# Engineering an antibody Fv against the bacterial ferredoxin Fer

The surface covered by this antibody Fv on the bacterial ferredoxin Fer was built from loops and adjoining stretches of helix and strand. It combined exposed hydrophobic side chains with charged ones, most of them basic.

Target sequence: MKILFHRSKCIGCNYCVEQAPQRWQMSRRDGKCVLVGGRLKGTMHQADVGEEERESVERAASVCPVKIIRIAR

Starting Fv: VH: EVQLVESGGSVVQPGRALRLSCAASGITFDYSNMYWVRQAPGKGLEWLGYISGSDGDTYYADSVKGRFTISRDNSKNTLYLQMNSLRIEDTAVYYCAKDLSDGYPNRFGMEVWGQGTTVTVSS VL: QSVLTQPRSVSGSPGQSVTISCTGTSSDLLAGRKVSWYQQHPGKAPKFMIYDNSKRPSGVPDRFSGSKSGNTASLIISGLQAEDEADYYCSSLGLLGRQVFGGGTQLTVL

Here is the predicted structure of the unmutated complex.
């Protein structure tokens, strides 16, 4: 599956890290989450990850207050 | 030792503008999320918005979006609230507050509050 | 449109316990979110009492405790004292990056 993450809109709440610590980490440089294995393409960070991570990534997307985590195919 | 002091509250007519200041001492202001909250007479607390310490991004309540602007001057350790097109319902005590965390992660808990400055909008 | 609902008032006698509830108006507003509680005496600024659902800042007595289950948070005050008479607000980070306050609960100590 493909994860889309609009990092520039992250508010630094750490909720995504709490749900999927294998996929998000907090950056100390700017206080925003980093999508592990992500690459910036345009305005979005993107990563291709295995389907075994689907449930934790769906939880991270659900708790994000600014709705900047999306799953695409 | 962290202290916040608001100033600039006054009595103004509807449609006028007013700028509030919040002077901070005893903190590393550069990394702190800062908040504005108001309380109308006899009413509850209303969150107005915040400014991120990490990148200066701002977020606003719908009730003030487009009329109010939050800014900060890190060299003066001062938070500002520019209020334009003031309305009678903007009458309140205005508080600034500092987030619990001085950086990472942001906790979105208002640890330190000023004592407030009063804005009265009346004709 | 996100609202946190609190009872308008609660009362208790000195030495007793009271619970103040805080419920999100949407069924999952508070799920996965952190709740803070604030105390406000008349004419004073709010005071930070509970964060991260249940943690106390330094200087807050341990007779104040917090919990959260699903879409409802609770502030529990045990061993009530006269100075606990105040307004209490819950708050959480809501949708679209907005913080939300509850409507407040007036605690009377009889």
């Amino acid at each position: 599956m493909k994860i889309l993450f609009h990092r520039s809109k992250c508010i630094g709440c750490n909720y995504c890290v709490e749900q999927a610590p294998q996929r998000w980490q907090m950056s100390r440089r700017d206080g925003k989450c980093v999508l592990v294995g992500g690459r910036l393409k345009g305005t979005m960070h993107q990563a291709d990850v295995g389907e075994e991570e689907r449930e934790s990534v769906e939880r991270a997307a659900s708790v994000c207050p600014v709705k900047i985590i999306r799953i695409a195919r | 030792e962290v202290q916040l002091v608001e100033s600039g509250g006054s009595v103004v007519q509807p449609g006028r503008a007013l700028r509030l200041s919040c002077a901070a001492s005893g903190i590393t202001f550069d990394y702190s999320n800062m908040y504005w909250v108001r309380q109308a007479p006899g009413k509850g607390l209303e969150w107005l918005g915040y400014i991120s310490g990490s990148d200066g991004d701002t977020y606003y309540a719908d009730s003030v979006k487009g009329r109010f602007t939050i800014s900060r001057d890190n060299s003066k350790n001062t938070l500002y609230l520019q209020m334009n097109s003031l309305r009678i319902e903007d009458t309140a005590v205005y508080y600034c507050a500092k987030d619990l965390s001085d950086g990472y992660p942001n906790r979105f808990g208002m640890e330190v509050w000023g004592q407030g400055t009063t804005v009265t909008v009346s004709s | 449109q996100s609202v946190l609902t609190q009872p308008r008032s609660v009362s208790g006698s000195p030495g007793q316990s009271v619970t103040i509830s805080c419920t999100g108006t949407s069924s999952d507003l508070l799920a996965g979110r952190k709740v803070s509680w604030y105390q406000q005496h008349p004419g004073k600024a709010p005071k930070f009492m509970i964060y991260d659902n249940s943690k106390r800042p330094s200087g807050v007595p341990d007779r104040f405790s917090g919990s959260k289950s699903g879409n409802t948070a609770s502030l529990i005050i045990s061993g009530l004292q006269a100075e606990d008479e105040a307004d209490y607000y819950c708050s959480s980070l809501g949708l679209l990056g907005r913080q939300v306050f509850g409507g407040g609960t007036q605690l009377t100590v009889l």

Residues are numbered sequentially along each chain, not by an antibody convention. All structures and binding outcomes described here were computed, and none was measured. Each mutant was made from the best design so far, called the parent sequence, and compared with it.

## 1. Light-chain L93I

Light-chain Leu93, in CDR-L3, packed against target Ile11, Tyr15 and Pro65. The L93I mutant showed essentially unchanged predicted binding, and leucine was kept. Isoleucine lost the Ile11 contact but still met Tyr15 and Pro65, which apparently sufficed.

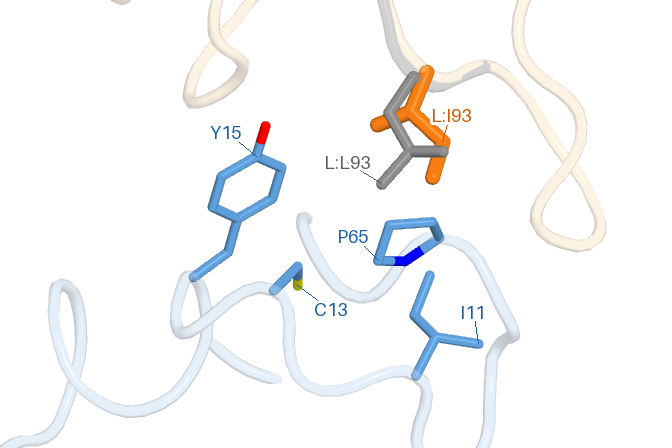
Light-chain L93I beside target Ile11, Cys13, Tyr15 and Pro65, with the old side chain gray, the new one orange and target residues blue. The close-ups each come from a single predicted structure, whose polar contacts are dashed; a bond that most other predictions lack is treated as absent in the text.

## 2. Heavy-chain P105M

Heavy-chain Pro105, in CDR-H3, rested on target Asn14. P105M was predicted to be highly favorable for binding and entered the parent sequence.

Methionine packed instead against target Met26 and Arg28. Heavy-chain Tyr104 exchanged target Arg28 and Gly31 for Arg29, heavy-chain Asp55 gained packing on target Lys32, and heavy-chain Asn106 lost its backbone hydrogen bond with target Gly12. The long, flexible side chain probably reached nonpolar surface inaccessible to proline, although freeing the backbone from the ring may also have helped.

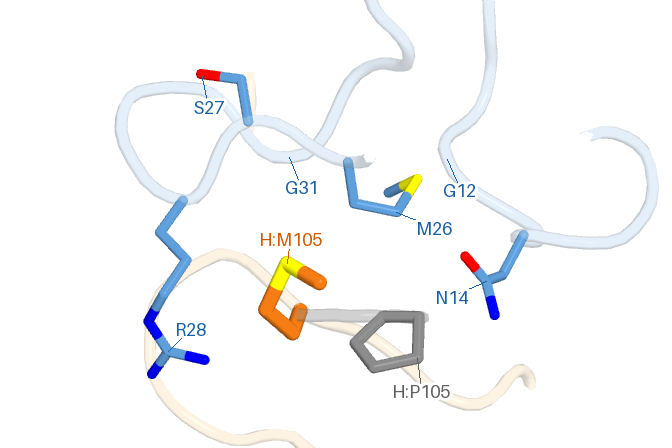
Heavy-chain P105M near target Asn14, Met26 and Arg28.

## 3. Heavy-chain D57L and Y104F

Heavy-chain Asp57, in CDR-H2, now had no persistent target contact, while heavy-chain Tyr104 lay against target Arg29 and Asp30. Versus the parent sequence, the D57L and Y104F double mutant was predicted to bind far worse and was discarded. It could not be placed reliably on the target. Losing a negative charge near a basic surface, or the tyrosine hydroxyl, might have been responsible, but neither was tested alone.

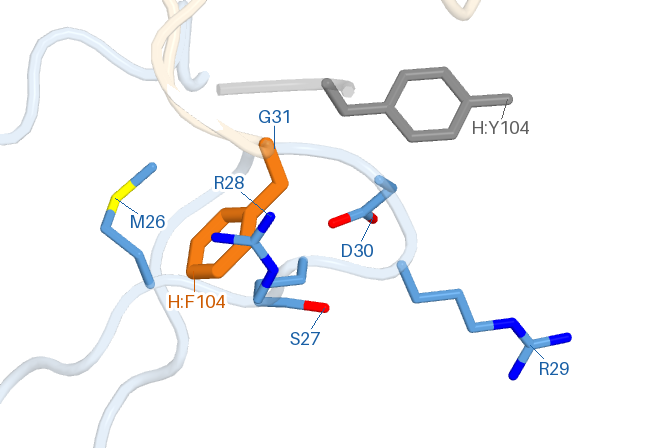
Heavy-chain Y104F overlaid on the parent pose near target Arg28, Arg29 and Asp30.

## 4. Light-chain L96G

Light-chain Leu96, in CDR-L3, formed a backbone-to-backbone hydrogen bond with target Pro65. The modeled effect of L96G was improved target engagement, and it was carried forward. The hydrogen bond persisted, so contacts did not explain the gain. Glycine may have let the loop turn with less strain.

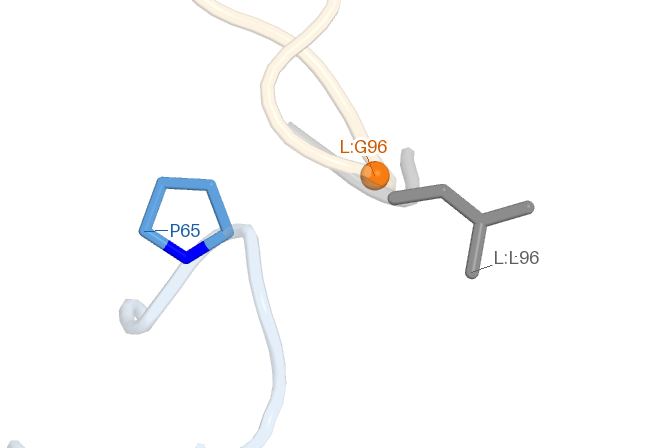
Light-chain L96G beside target Pro65.

## 5. Light-chain L93N

L93N replaced the light-chain leucine lying on target Ile11, Tyr15 and Pro65. Predicted affinity fell steeply, and leucine stayed. No dependable model of the complex emerged. Asparagine resembles leucine in size, so the likely cost was burying a polar amide against a hydrophobic patch.

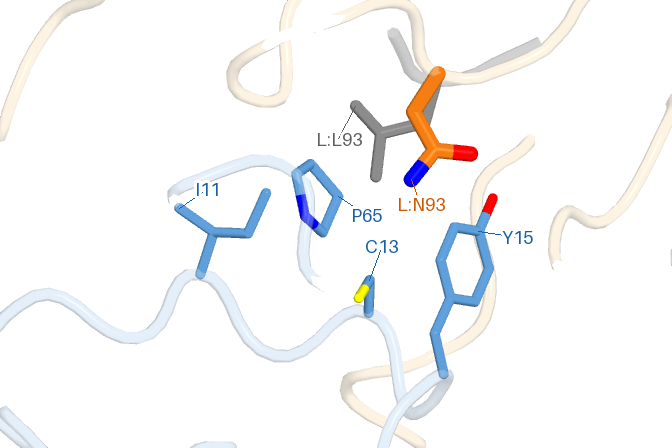
Light-chain L93N overlaid on the parent pose near target Ile11, Tyr15 and Pro65.

## 6. Light-chain L93M

The same light-chain leucine, still on target Ile11, Tyr15 and Pro65, was next changed to methionine. Predicted binding was little affected, and the parent sequence stood. Methionine preserved those contacts, and light-chain Arg33 gained packing on target Pro65. Hydrophobic character seemed to matter more here than exact shape.

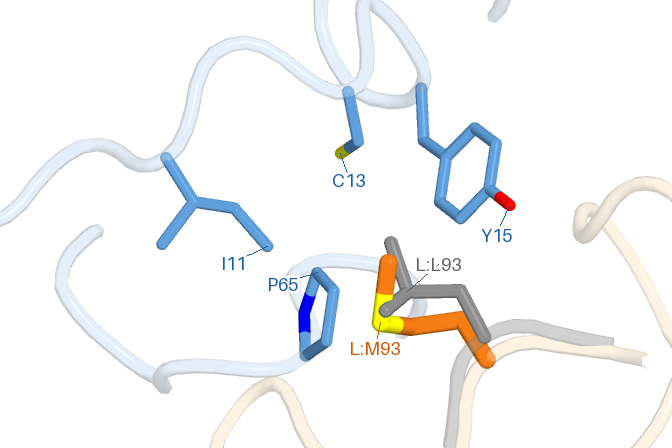
Light-chain L93M beside target Ile11, Tyr15 and Pro65.

## 7. Light-chain G96F and G97D

Light-chain Gly96 held the backbone hydrogen bond with target Pro65, and its neighbor Gly97 grazed target Ile11, Pro65 and Val66. The mutant combining G96F and G97D showed greatly reduced predicted binding and was dropped. Its placement was uncertain. Either side chain could have crowded or distorted the loop, and their effects could not be separated.

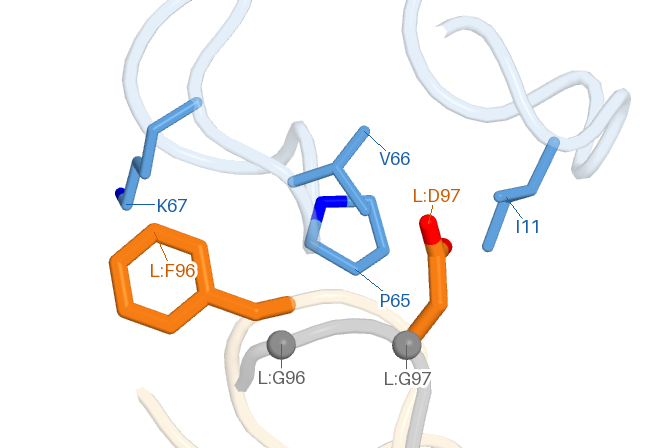
Light-chain G96F and G97D overlaid on the parent pose near target Ile11, Pro65, Val66 and Lys67.

## 8. Light-chain G96D

G96D put an acid in place of the light-chain glycine bonded to target Pro65. It was computed to be unfavorable for binding and was not kept. The backbone hydrogen bond survived, suggesting that aspartate, like leucine, suited the loop conformation less well than glycine.

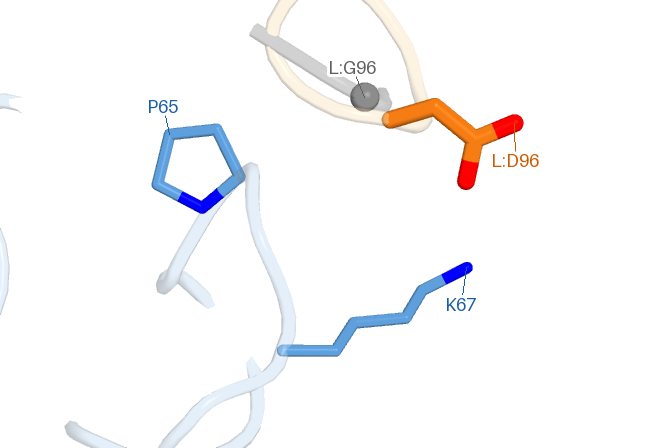
Light-chain G96D beside target Pro65 and Lys67.

## 9. Light-chain A31G

Light-chain Ala31, in CDR-L1, only brushed target Val63. The A31G mutant was predicted to bind about as well as the parent sequence, which was retained. Glycine made no lasting contact, so the methyl group had probably contributed little.

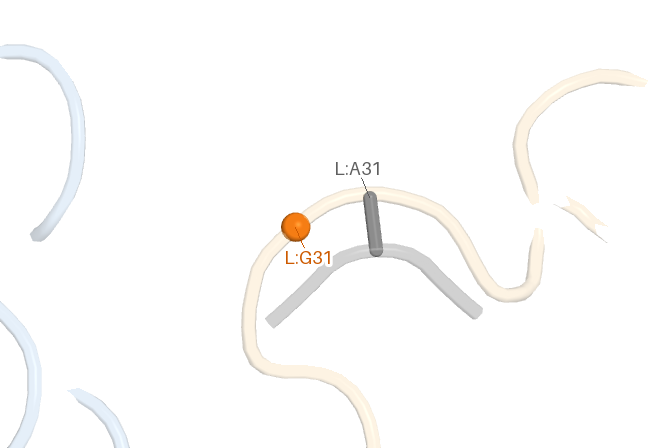
Light-chain A31G, with no target residue close enough to be drawn.

## 10. Heavy-chain S54A

Heavy-chain Ser54, in CDR-H2, lightly touched target Asp30 and Lys32. S54A reduced modeled target engagement and was set aside. Alanine still grazed Asp30, but target Arg28 lost its salt bridge with heavy-chain Asp102 and its packing with heavy-chain Met105. Serine had hydrogen-bonded to the target Asp30 backbone in the starting complex, so its hydroxyl may have steadied this region.

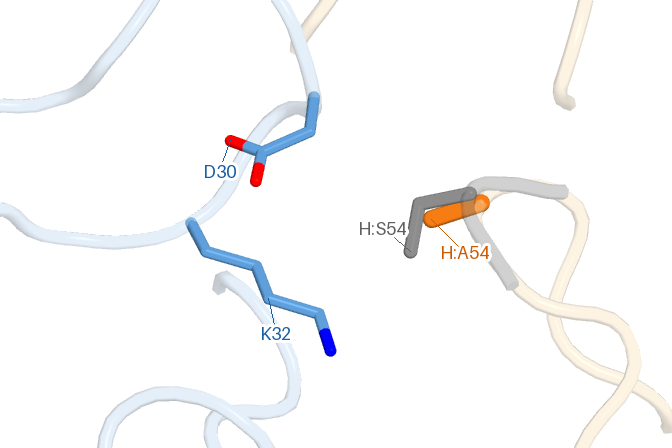
Heavy-chain S54A beside target Asp30 and Lys32.

## 11. Heavy-chain Y59P

Heavy-chain Tyr59, in CDR-H2, packed against target Ile11. With Y59P, predicted affinity fell sharply, and tyrosine remained. Proline made no stable target contact. The salt bridge from heavy-chain Asp102 to target Arg28 disappeared, and heavy-chain Tyr104 shifted from target Arg29 and Asp30 to Arg28. Proline, rigid and lacking an amide hydrogen, probably disturbed the local backbone as well as removing a contact.

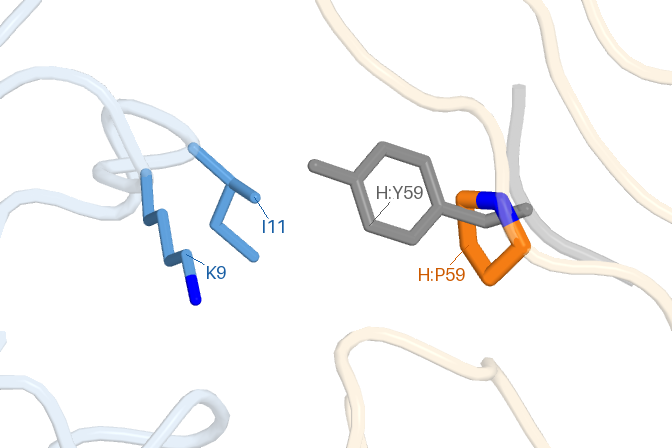
Heavy-chain Y59P near target Lys9 and Ile11.

## 12. Light-chain G97Y

Light-chain Gly97 lay in glancing contact with target Ile11, Pro65 and Val66. With G97Y, predicted binding suffered badly, and the replacement was rejected. No reliable bound arrangement was found, plausibly because the loop passed too close to the target to admit a ring.

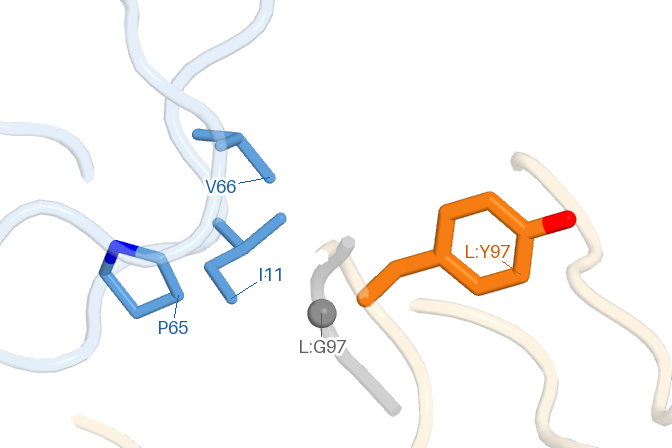
Light-chain G97Y overlaid on the parent pose near target Ile11, Pro65 and Val66.

## 13. Light-chain G97L

Leucine next replaced the same light-chain glycine beside target Ile11, Pro65 and Val66. The G97L mutant showed much weaker predicted binding and was discarded. It too lacked a trustworthy placement. Since leucine matched these nonpolar neighbors chemically, space or backbone geometry was the likelier constraint.

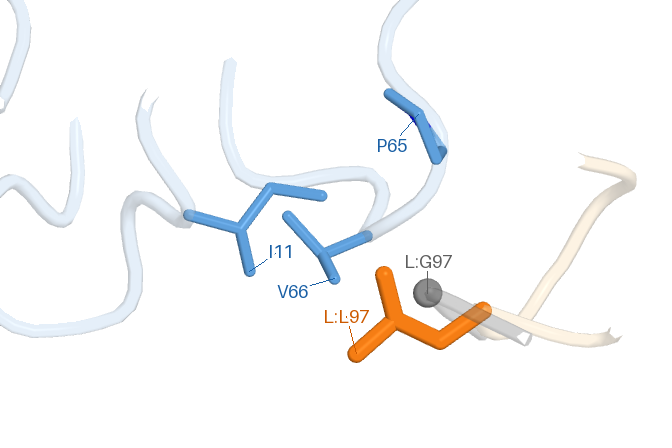
Light-chain G97L overlaid on the parent pose near target Ile11, Pro65 and Val66.

## 14. Heavy-chain Y59E

Y59E exchanged the heavy-chain tyrosine resting on target Ile11 for glutamate. It was predicted to be unfavorable for binding and was not adopted. Glutamate found no steady partner, and the contacts of heavy-chain Asp102 and Tyr104 changed as they had with proline, while heavy-chain Met105 gained target Asn14. Losing touch with the target here may have let the heavy chain shift, at less cost without proline's backbone constraint.

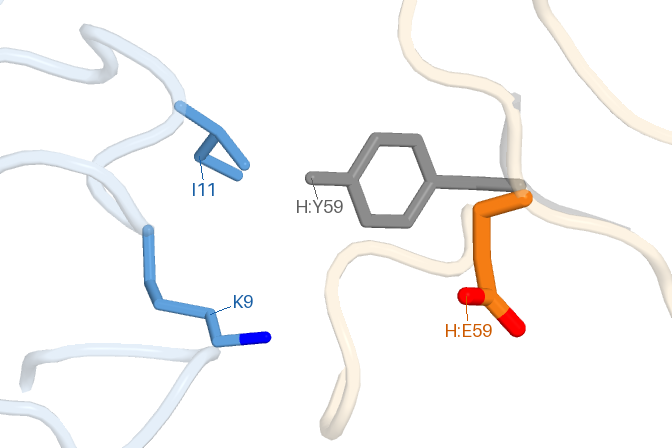
Heavy-chain Y59E near target Lys9 and Ile11.

## 15. Light-chain G96A

G96A added a methyl group to the light-chain residue bonded to target Pro65. Versus the parent sequence, the mutant was expected to bind worse, so glycine stayed. The bond remained and light-chain Gly97 gained its own backbone hydrogen bond to Pro65, but heavy-chain Met105 lost its packing on target Arg28. That even alanine carried a cost supported a conformational role for glycine.

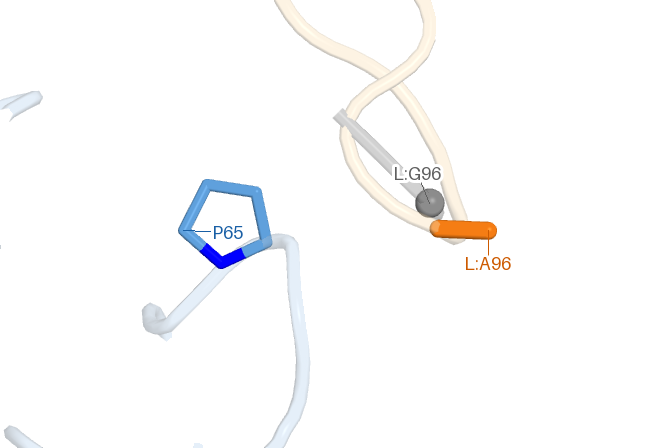
Light-chain G96A beside target Pro65.

## 16. Light-chain L95D

Light-chain Leu95, in CDR-L3, skimmed target Pro65 and Lys67. L95D improved modeled target engagement and joined the parent sequence. Aspartate only brushed Pro65 and formed no salt bridge, so direct contacts left the gain unexplained. Longer-range attraction to target Lys67, or better solvation at the interface edge, may have contributed.

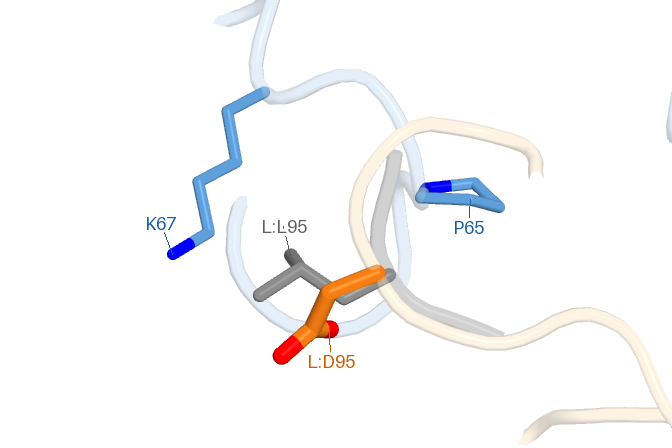
Light-chain L95D near target Pro65 and Lys67.

## 17. Heavy-chain Y59R and light-chain K34H

Heavy-chain Tyr59 lay on target Ile11. Light-chain Lys34, in CDR-L1, packed against target Tyr15, hydrogen-bonded to it through the backbone and formed a salt bridge with target Glu18. With Y59R and K34H together, predicted affinity rose, and both were carried forward.

Arginine lightly touched target Lys9, Ile11 and Val66, while histidine kept the Tyr15 interactions and hydrogen-bonded to Glu18. The histidine ring may have fitted Tyr15 well, and arginine's length may have preserved a reach that proline and glutamate lacked. Neither replacement could be credited alone.

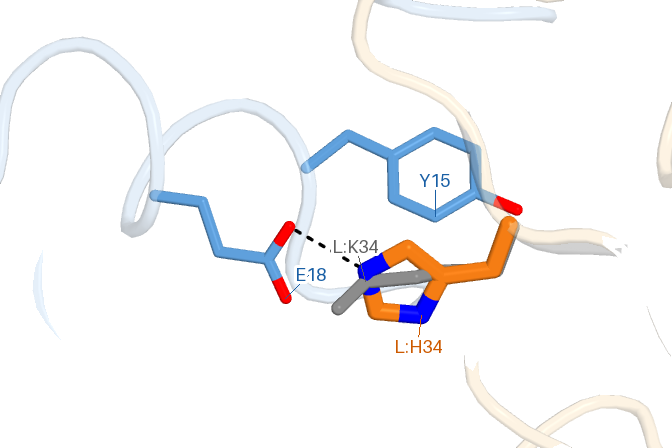
Light-chain K34H beside target Tyr15 and Glu18.

## 18. Light-chain H34D

Light-chain His34 engaged target Tyr15 and Glu18. With H34D, predicted binding suffered severely, and histidine was retained. Aspartate preserved the Tyr15 contacts but set a negative charge beside Glu18, so repulsion in place of a hydrogen bond was the probable cause.

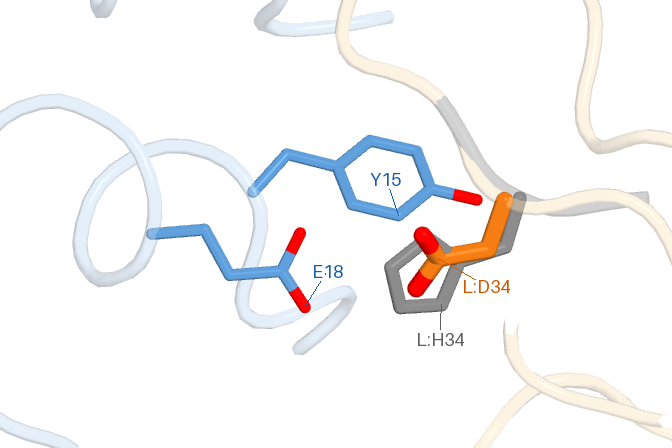
Light-chain H34D beside target Tyr15 and Glu18.

## The final design and the preferences of the target

The best design carried heavy-chain Y59R and P105M with light-chain K34H, L95D and L96G. Its interface was modeled with confidence, and it was predicted to bind far better than the starting Fv.

Final Fv: VH: EVQLVESGGSVVQPGRALRLSCAASGITFDYSNMYWVRQAPGKGLEWLGYISGSDGDTRYADSVKGRFTISRDNSKNTLYLQMNSLRIEDTAVYYCAKDLSDGYMNRFGMEVWGQGTTVTVSS VL: QSVLTQPRSVSGSPGQSVTISCTGTSSDLLAGRHVSWYQQHPGKAPKFMIYDNSKRPSGVPDRFSGSKSGNTASLIISGLQAEDEADYYCSSLGDGGRQVFGGGTQLTVL

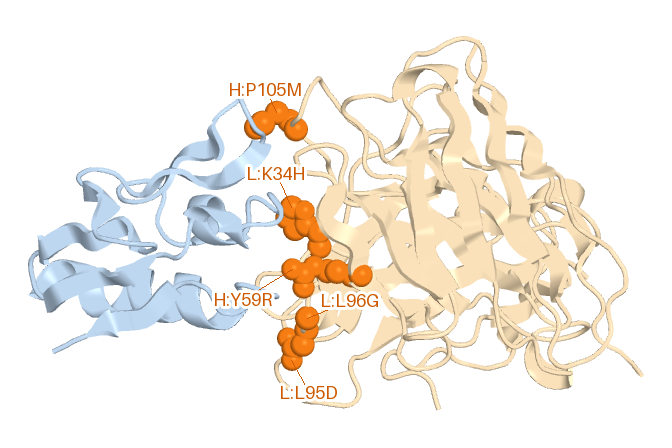
The final complex, with the target pale blue, the binder pale orange and side chains that differ from the start as orange spheres.

On the light chain, the predictions favored a hydrophobic residue at position 93 against target Ile11, Tyr15 and Pro65, glycines at 96 and 97 beside target Pro65, and aspartate over leucine at 95. At position 34 they favored a side chain able to lie on target Tyr15 and donate a hydrogen bond to Glu18.

On the heavy chain, they favored methionine at 105 against target Met26 and Arg28, serine at 54 near target Asp30, and a residue at 59 long enough to reach target Ile11. Heavy-chain Tyr104 and Phe108 supplied further packing, and heavy-chain Asp55 and Asp102 paired with target Lys32 and Arg28, respectively, although none of these was varied alone.

The predictions argued against proline or glutamate at heavy-chain 59 and, on the light chain, against a polar amide at 93, added side chains at 96 or 97, and an acid at 34.